# Reading a nanobody interface on a STAS domain protein

The starting design is a nanobody with no reliably predicted placement on its target, a STAS domain-containing protein from Novosphingobium. All structures and binding outcomes here are predictions, with no experimental affinity measurements behind them.

Target sequence: MTIPIGTIANLSTAPDIREAILDELKIHSSIEIDCSSVVEADLTFLQILAAARKFAQRESKSISIVPAADPAVAGLIERAGLAGPISAICENLCATGATEQ

Starting design: QVQLVESGGGSVQAGGSLRLSCAASGSIFSKYIVAWFRQAPGKGREGVAVIVGSTYYGDAVKGRFTISQDNAKNTLYLQMNSLKPEDTAMYYCAAKRQPMSYRKILEGNVGDYWGQGTQVTVSS

Folding the sequences together gives this model.
């Protein structure tokens, strides 16, 4: 399920972004966050992405990101370690100490 | 500039079906949420259906109406089945700049651009 973020992902849009992502994660085991049109992002958006990824890991759900076309936004998300996908489940017994981010 | 044009309205007997279309200008679905609203005479405007990833519906139409989207045609649809006289209203599509919670949309009156509406009349 793909969730479009739009163009502005900052403090003013943050509550609606957070709610849209959480609503879809409650329904689906796999979502795609479409950042392709985002031209403005701030720390609040990064915090929402981090929280969504943490929630998905706890619930054994998957998140993927469509990268922003704007290089500054894409770089911001990537440098924060938030661009990589989160796997839905560990299909084998998960090894203790495995890290994925 | 965003333009929205509804079509498919008309008169039908109770129990009947209609399919509404909302043709949108340009490729708006990447930046806007497009949703269906309705307003009966003398009543406030209320949210009917929206796509925000998943589909969401107002309680009065859940199970009878189906929203769908054709991105290639830039068109939003509302399939209305098992129509009741209470469904008689002017139906509108509206576009709201993303992102937006489905609850805020269905609670009504949120749209940056509105169509002119199409009349649906359900006779008993």
């Amino acid at each position: 399920m793909t969730i479009p973020i739009g163009t502005i992902a900052n403090l003013s849009t943050a509550p609606d972004i957070r709610e849209a992502i959480l609503d879809e994660l409650k329904i689906h085991s796999s979502i795609e966050i479409d950042c392709s049109s985002v031209v403005e992002a701030d720390l609040t958006f990064l915090q929402i992405l981090a929280a969504a990824r943490k929630f998905a890991q706890r619930e054994s759900k998957s998140i993927s990101i469509v990268p922003a076309a704007d290089p500054a936004v894409a770089g911001l998300i990537e440098r924060a370690g938030l661009a990589g996908p989160i796997s839905a489940i560990c299909e084998n017994l998960c090894a203790t100490g495995a890290t994925e981010q | 500039q965003v333009q929205l044009v509804e079509s498919g309205g008309g008169s039908v007997q109770a129990g009947g079906s209609l399919r509404l279309s909302c043709a949108a200008s340009g490729s708006i679905f990447s930046k806007y949420i497009v949703a269906w609203f309705r307003q009966a005479p003398g009543k406030g405007r209320e949210g009917v259906a929206v796509i925000v990833g998943s589909t969401y519906y107002g309680d009065a139409v859940k199970g009878r109406f189906t929203i769908s989207q054709d991105n290639a045609k830039n068109t939003l649809y509302l399939q209305m089945n098992s129509l009741k006289p209470e469904d008689t209203a002017m139906y509108y599509c509206a576009a709201k700049r993303q992102p937006m919670s489905y609850r805020k949309i269905l609670e009504g009156n949120v749209g940056d651009y509105w169509g002119q509406g199409t009349q649906v009349t359900v006779s008993s």

Residues are numbered sequentially along each chain, not by an antibody scheme. Every mutation is in the nanobody, whose binding loops are CDR1, CDR2 and CDR3.

## The CDR2 and CDR3 loops

S101Y enlarges a CDR3 serine whose contacts are unknown. How is this mutant predicted to bind compared with the starting design?

Result: It is predicted to bind more weakly. Its placement is also uncertain, so contacts cannot explain why.

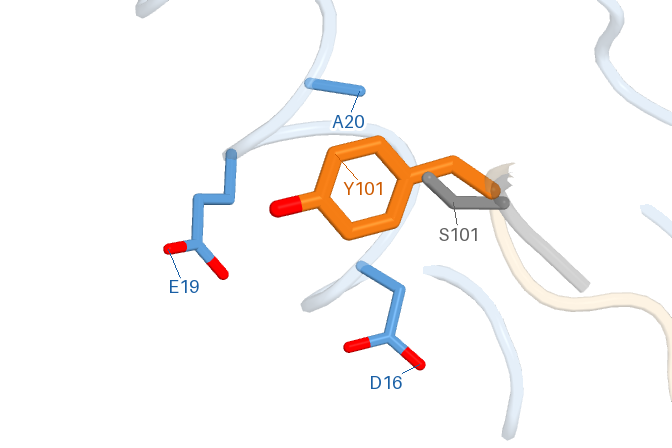
S101Y near target Asp16, Glu19 and Ala20, with the old side chain gray, the new one orange and target residues blue. Only one of the repeated predictions is pictured each time, with dashes for its possible hydrogen bonds; a bond that most other predictions lack is treated as absent in the text.

S54N+P99E+Y102R+R103W changes one CDR2 and three CDR3 residues, none with known contacts. Is this mutant expected to bind less well than the starting design?

Result: Yes, weaker binding is predicted. No dependable pose emerges, and no single mutation can be blamed.

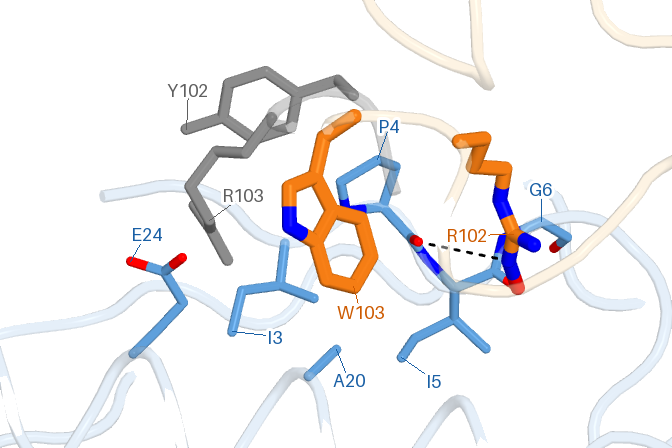
R103W and Y102R near target Ile3 to Gly6, Ala20 and Glu24.

S54G+Y56F+Y102R removes two CDR2 hydroxyls and adds a CDR3 charge, again where contacts are unknown. Does this mutant outperform the starting design?

Result: No, they are predicted to perform alike. Neither has a settled pose, and the starting design stays.

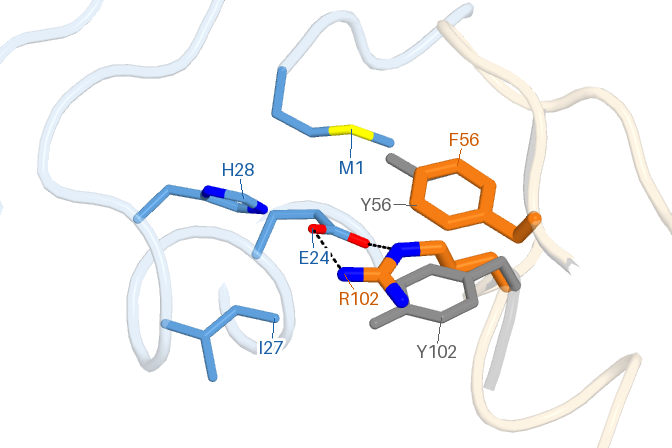
Y102R and Y56F near target Met1, Glu24, Ile27 and His28.

Q98R puts a longer, positive side chain in place of a CDR3 glutamine with no established partner. How does this mutant compare with the starting design?

Result: It is predicted to bind far more tightly and becomes the best design so far. The nanobody now has a defined pose, with Arg98 resting against target Pro4 and Gly6. No salt bridge is seen for it, so packing may matter more than charge.

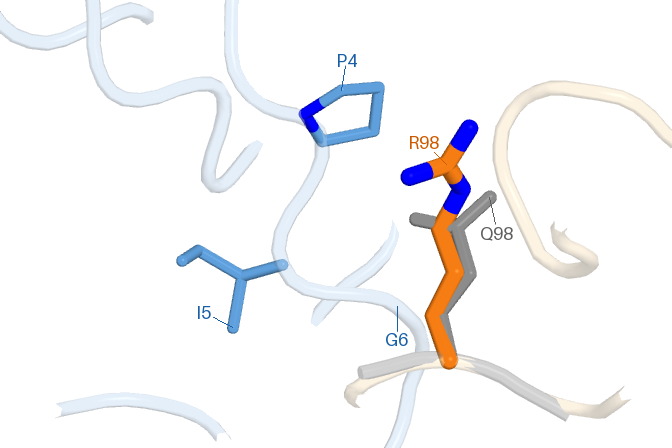
Q98R beside target Pro4, Ile5 and Gly6.

## CDR3 and the target's loop and helix

In S30R+G53N+R98D+M100L, the original Ser30 of CDR1 grazes target Pro4, Gly6 and Ser37, while Gly53 brushes target Met1, Thr2 and Glu24. Arg98 lies against target Pro4 and Gly6, and Met100 against target Asp16. Is this mutant expected to bind less well than the best design so far?

Result: Yes, much weaker binding is predicted, and the pose becomes uncertain. A short aspartate may not replace the arginine's packing, or the larger residues at 30 and 53 may crowd the interface.

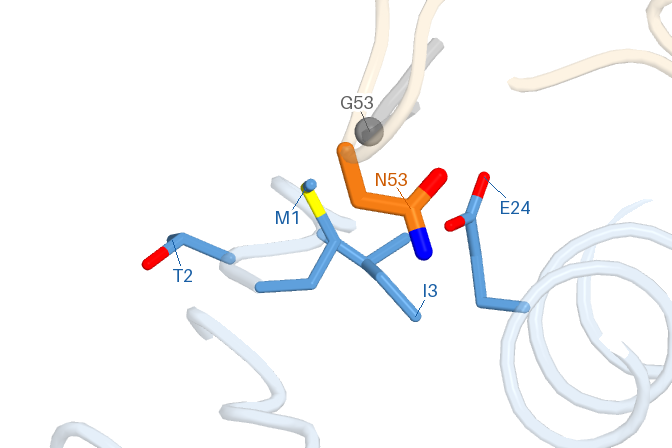
G53N near target Met1, Thr2, Ile3 and Glu24.

P99A removes the ring of Pro99, which sits against Thr13, Asp16 and Ile17 on the target's helix. Does this mutant outperform the best design so far?

Result: No, it is predicted to underperform badly, with no reliable placement. In this sequence, the proline probably helps shape CDR3 as well as touching the helix.

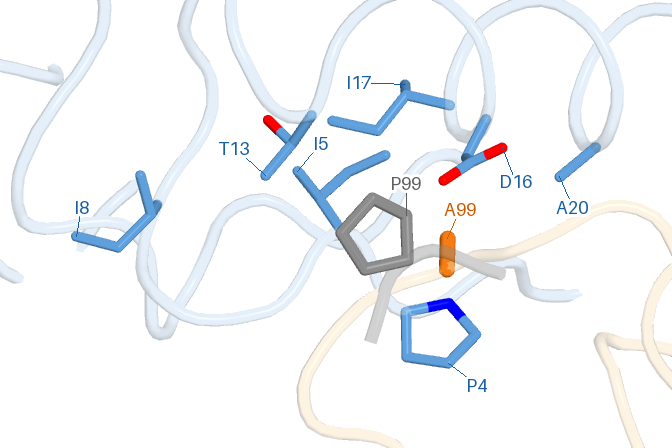
P99A near target Ile5, Thr13, Asp16 and Ile17.

P99V offers the same helix patch a branched hydrophobic side chain. How is this mutant predicted to bind compared with the best design so far?

Result: It is predicted to bind far more weakly and loses the defined pose. Restoring bulk does not help, which suggests that proline's backbone constraint matters in this setting.

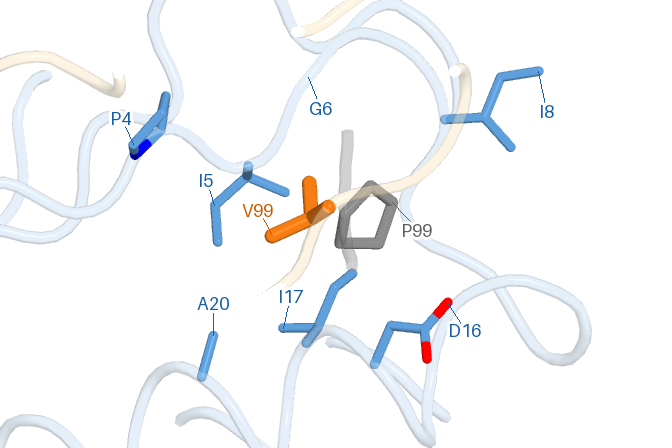
P99V near target Ile5, Asp16, Ile17 and Ala20.

F29I+Y56D+P99A+Y102L replaces that proline and three aromatic residues. Phe29 has no lasting target contact, Tyr56 hydrogen-bonds to target Glu24 and leans on target Ile27, and Tyr102 rests on target Asp23. Is this mutant expected to bind less well than the best design so far?

Result: Yes, far weaker binding is expected, without a clear pose. P99A alone is already costly here, and Asp56 may also be repelled by target Glu24.

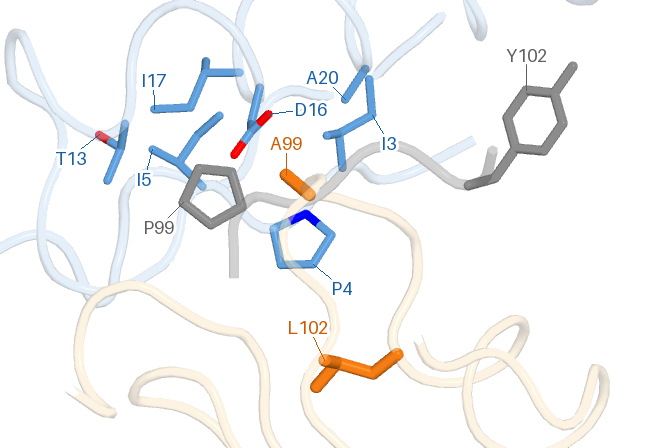
P99A and Y102L near target Ile5, Thr13, Asp16 and Ile17.

K96D+R97G+P99A+Y102G reworks CDR3. Lys96 makes no steady target contact, Arg97 skims target Thr7, and Pro99 and Tyr102 lie on the target's helix. Does this mutant outperform the best design so far?

Result: No, it is predicted to fall far short, and its placement is unresolved. Besides losing the proline, the loop gains two glycines that may loosen it, and sheds positive charge near an acidic surface.

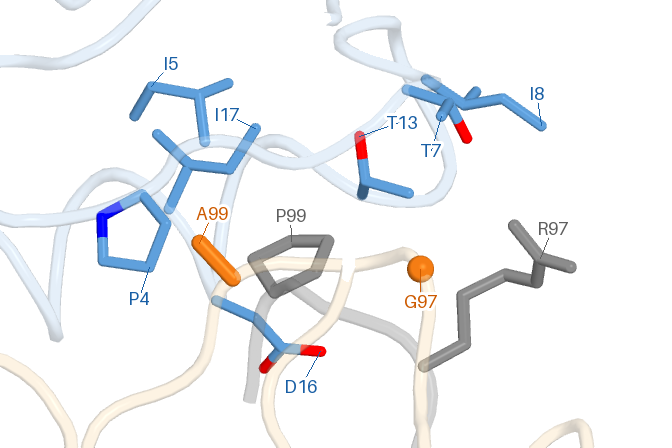
P99A and R97G near target Ile5, Thr7, Thr13 and Ile17.

Y32N+R98Q+P99A+I105V changes Arg98, against target Pro4 and Gly6, together with Pro99, against the target's helix. Neither Tyr32 nor Ile105 touches the target consistently. How does this mutant compare with the best design so far?

Result: It is predicted to bind more tightly, and all four mutations are carried forward. Gln98 hydrogen-bonds to the backbone of target Ile5 and Ile8 and packs against target Thr13. Ala99 nestles against target Ile5 and Ile17, and its backbone hydrogen-bonds to that of Ile5. Arg97 makes a similar backbone bond with target Thr7. Asn32 only grazes target Pro4, and Val105 has no steady partner.

Nanobody Lys31 trades packing on target Thr7 for a salt bridge with target Asp34 and a hydrogen bond to target Ser36. Nanobody Ser101 loses a hydrogen bond to target Glu19.

Unlike proline, alanine has a backbone NH to donate, which may help CDR3 pair with the target's loop. Yet P99A alone is damaging, and Gln98 is present in the starting design, so the benefit appears to depend on the combination.

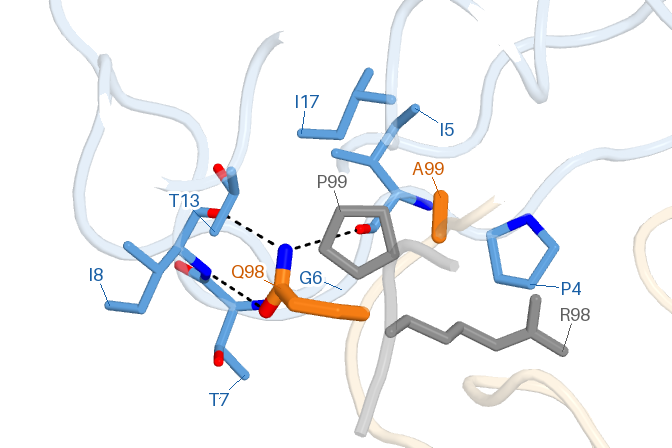
P99A and R98Q beside target Ile5, Ile8, Thr13 and Ile17.

## CDR1 and CDR2 alongside CDR3

K31R+S54T+S101D+Y102F alters Lys31, which holds target Asp34 and Ser36, and Ser54, which hydrogen-bonds to target Glu24 and His28. Ser101 rests on target Glu19, and Tyr102 on target Asp23. Is this mutant expected to bind less well than the best design so far?

Result: Yes, much weaker binding is predicted, with no trustworthy pose. Asp101 beside target Glu19 is a plausible source of repulsion, though the three conservative mutations could also disturb the fit.

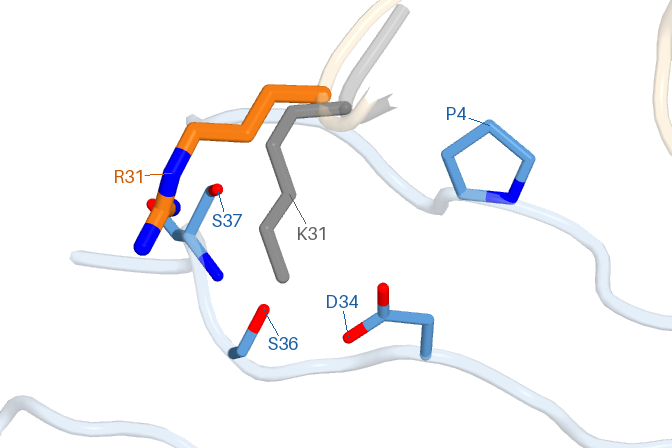
K31R near target Pro4, Asp34, Ser36 and Ser37.

In I33D+V52L+S54R+Y102R, the original Ile33 lightly touches target Pro4, and Val52 brushes target Thr2, Ile3, Pro4 and Ala20. Ser54 bonds to target Glu24 and His28, and Tyr102 lies on target Asp23. Does this mutant outperform the best design so far?

Result: No, it is predicted to underperform by a wide margin and has no settled pose. Arginines might seem suited to this acidic helix, but Arg54 may be too large for the serine's site. Asp33 also brings a charge near the target's nonpolar Pro4.

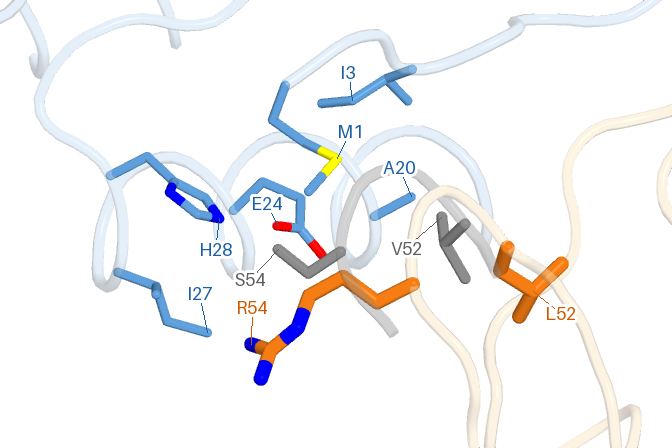
S54R and V52L near target Ile3, Ala20, Glu24 and His28.

I33T+V34M+R97G+R103K changes Ile33, which skims target Pro4, and Val34, which has no steady partner. Arg97 bonds through its backbone to target Thr7, and Arg103 forms salt bridges with target Glu19 and Asp23. How does this mutant compare with the best design so far?

Result: It is predicted to bind more weakly. Gly97 keeps the backbone bond, but Thr33, Met34 and Lys103 make no lasting contact. Nanobody Lys31 also loses its salt bridge, and Tyr56 its packing on target Ile27. Lysine may be less able than arginine's broad charged tip to engage both acids, though that mutation is not isolated.

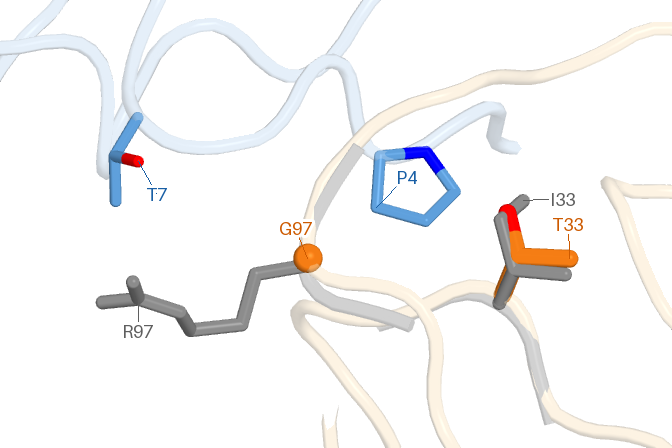
R97G and I33T beside target Pro4 and Thr7.

F29I+R97S+G108E replaces Arg97, whose backbone pairs with target Thr7, and two residues without regular target contacts, Phe29 and Gly108. Is this mutant expected to bind less well than the best design so far?

Result: No, better binding is predicted, and this mutant takes over as the best design so far. Ser97 preserves the backbone bond, while Ile29 and Glu108 gain no steady contact. Nanobody Ile33 now packs against target Pro4, and Ser101 leaves target Glu19. These small shifts do not clearly explain the gain, which may come from loop shape.

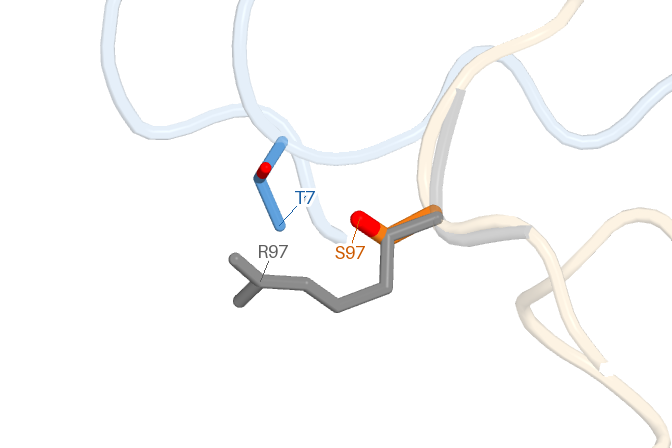
R97S beside target Thr7.

N32V+S54A+A99F changes Asn32, which grazes target Pro4, and Ser54, which bonds to target Glu24 and His28. It also enlarges Ala99, tucked against target Ile5 and Ile17. Does this mutant outperform the best design so far?

Result: No, it is predicted to do far worse, and its placement becomes uncertain. Phenylalanine is probably too bulky for the alanine's niche, and Ala54 lacks the serine's hydrogen-bonding hydroxyl.

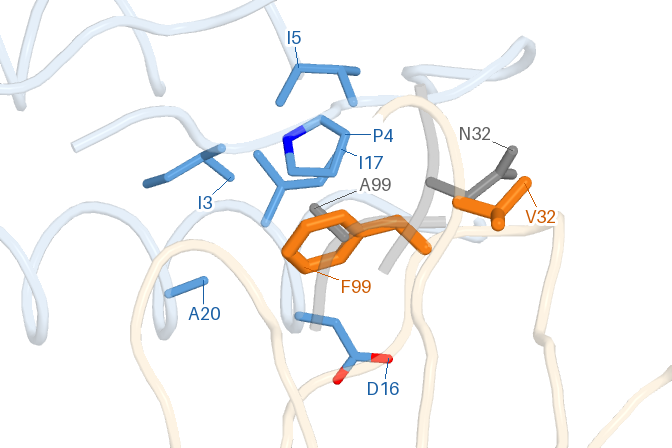
A99F and N32V near target Pro4, Ile5 and Ile17.

N32Y restores the original tyrosine where Asn32 just reaches target Pro4. How is this mutant predicted to bind compared with the best design so far?

Result: It is predicted to bind about equally well, so Asn32 stays. Tyr32 also only grazes target Pro4, while nanobody Lys31 loses its bonds to target Asp34 and Ser36. Neither Asn32 nor those bonds therefore appears essential.

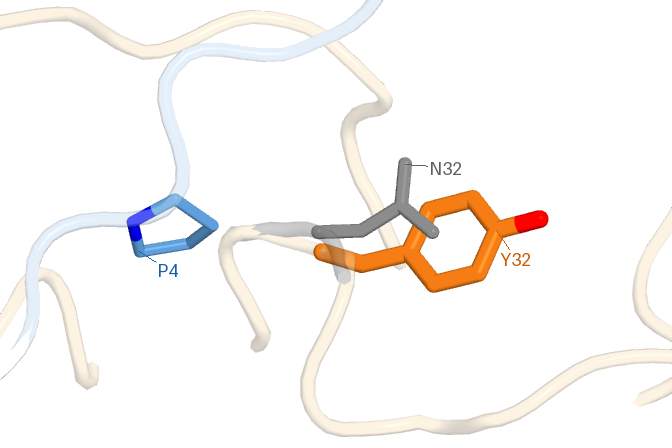
N32Y beside target Pro4.

## The whole interface

The best design overall is the F29I+R97S+G108E mutant, which also carries Y32N+P99A+I105V, with Gln98 restored. It has a confidently modelled interface and is predicted to bind far better than the starting design.

Final design: QVQLVESGGGSVQAGGSLRLSCAASGSIISKNIVAWFRQAPGKGREGVAVIVGSTYYGDAVKGRFTISQDNAKNTLYLQMNSLKPEDTAMYYCAAKSQAMSYRKVLEENVGDYWGQGTQVTVSS

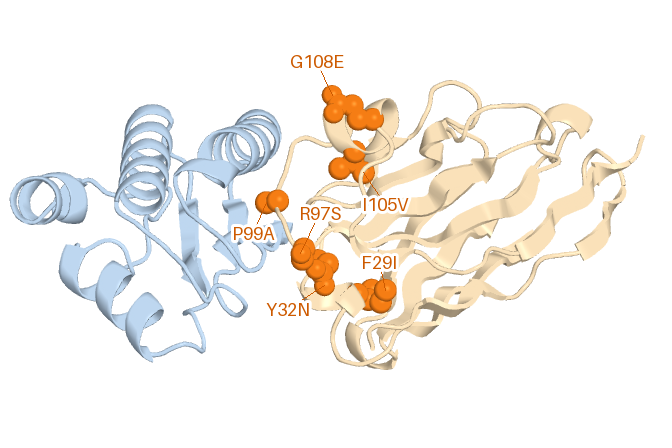
The final complex, with the target pale blue, the nanobody pale orange and side chains that differ from the start as orange spheres.

The predictions favor a CDR3 that pairs with the backbone of the target's Ile5 to Ile8 loop. Nanobody position 97 bonds through its main chain with arginine, glycine or serine. Glutamine at 98 supplies side-chain hydrogen bonds, and a small alanine at 99 fits against target Ile5 and Ile17. Positions 98 and 99 are best judged together, since Arg98 fares well only with Pro99 among the mutants tried.

Along the target's acidic helix, the favored design uses Arg103 and Lys104 for salt bridges to target Asp23 and Asp16, with Tyr102 and Met100 packing on those same residues. In CDR2, the small, polar Ser54 bonds to target Glu24 and His28, while aromatic Tyr56 bonds to target Glu24 and covers target Ile27. In CDR1, hydrophobic Ile33 rests on target Pro4, and Lys31 adds apparently dispensable bonds to target Asp34 and Ser36.

The predictions argue against bulk at 99, replacing Ser54 or Arg103, and placing acids at 56 or 101 opposite the target's glutamates. Most of these cautions come from mutants with several changes, so the cost of each mutation alone remains uncertain.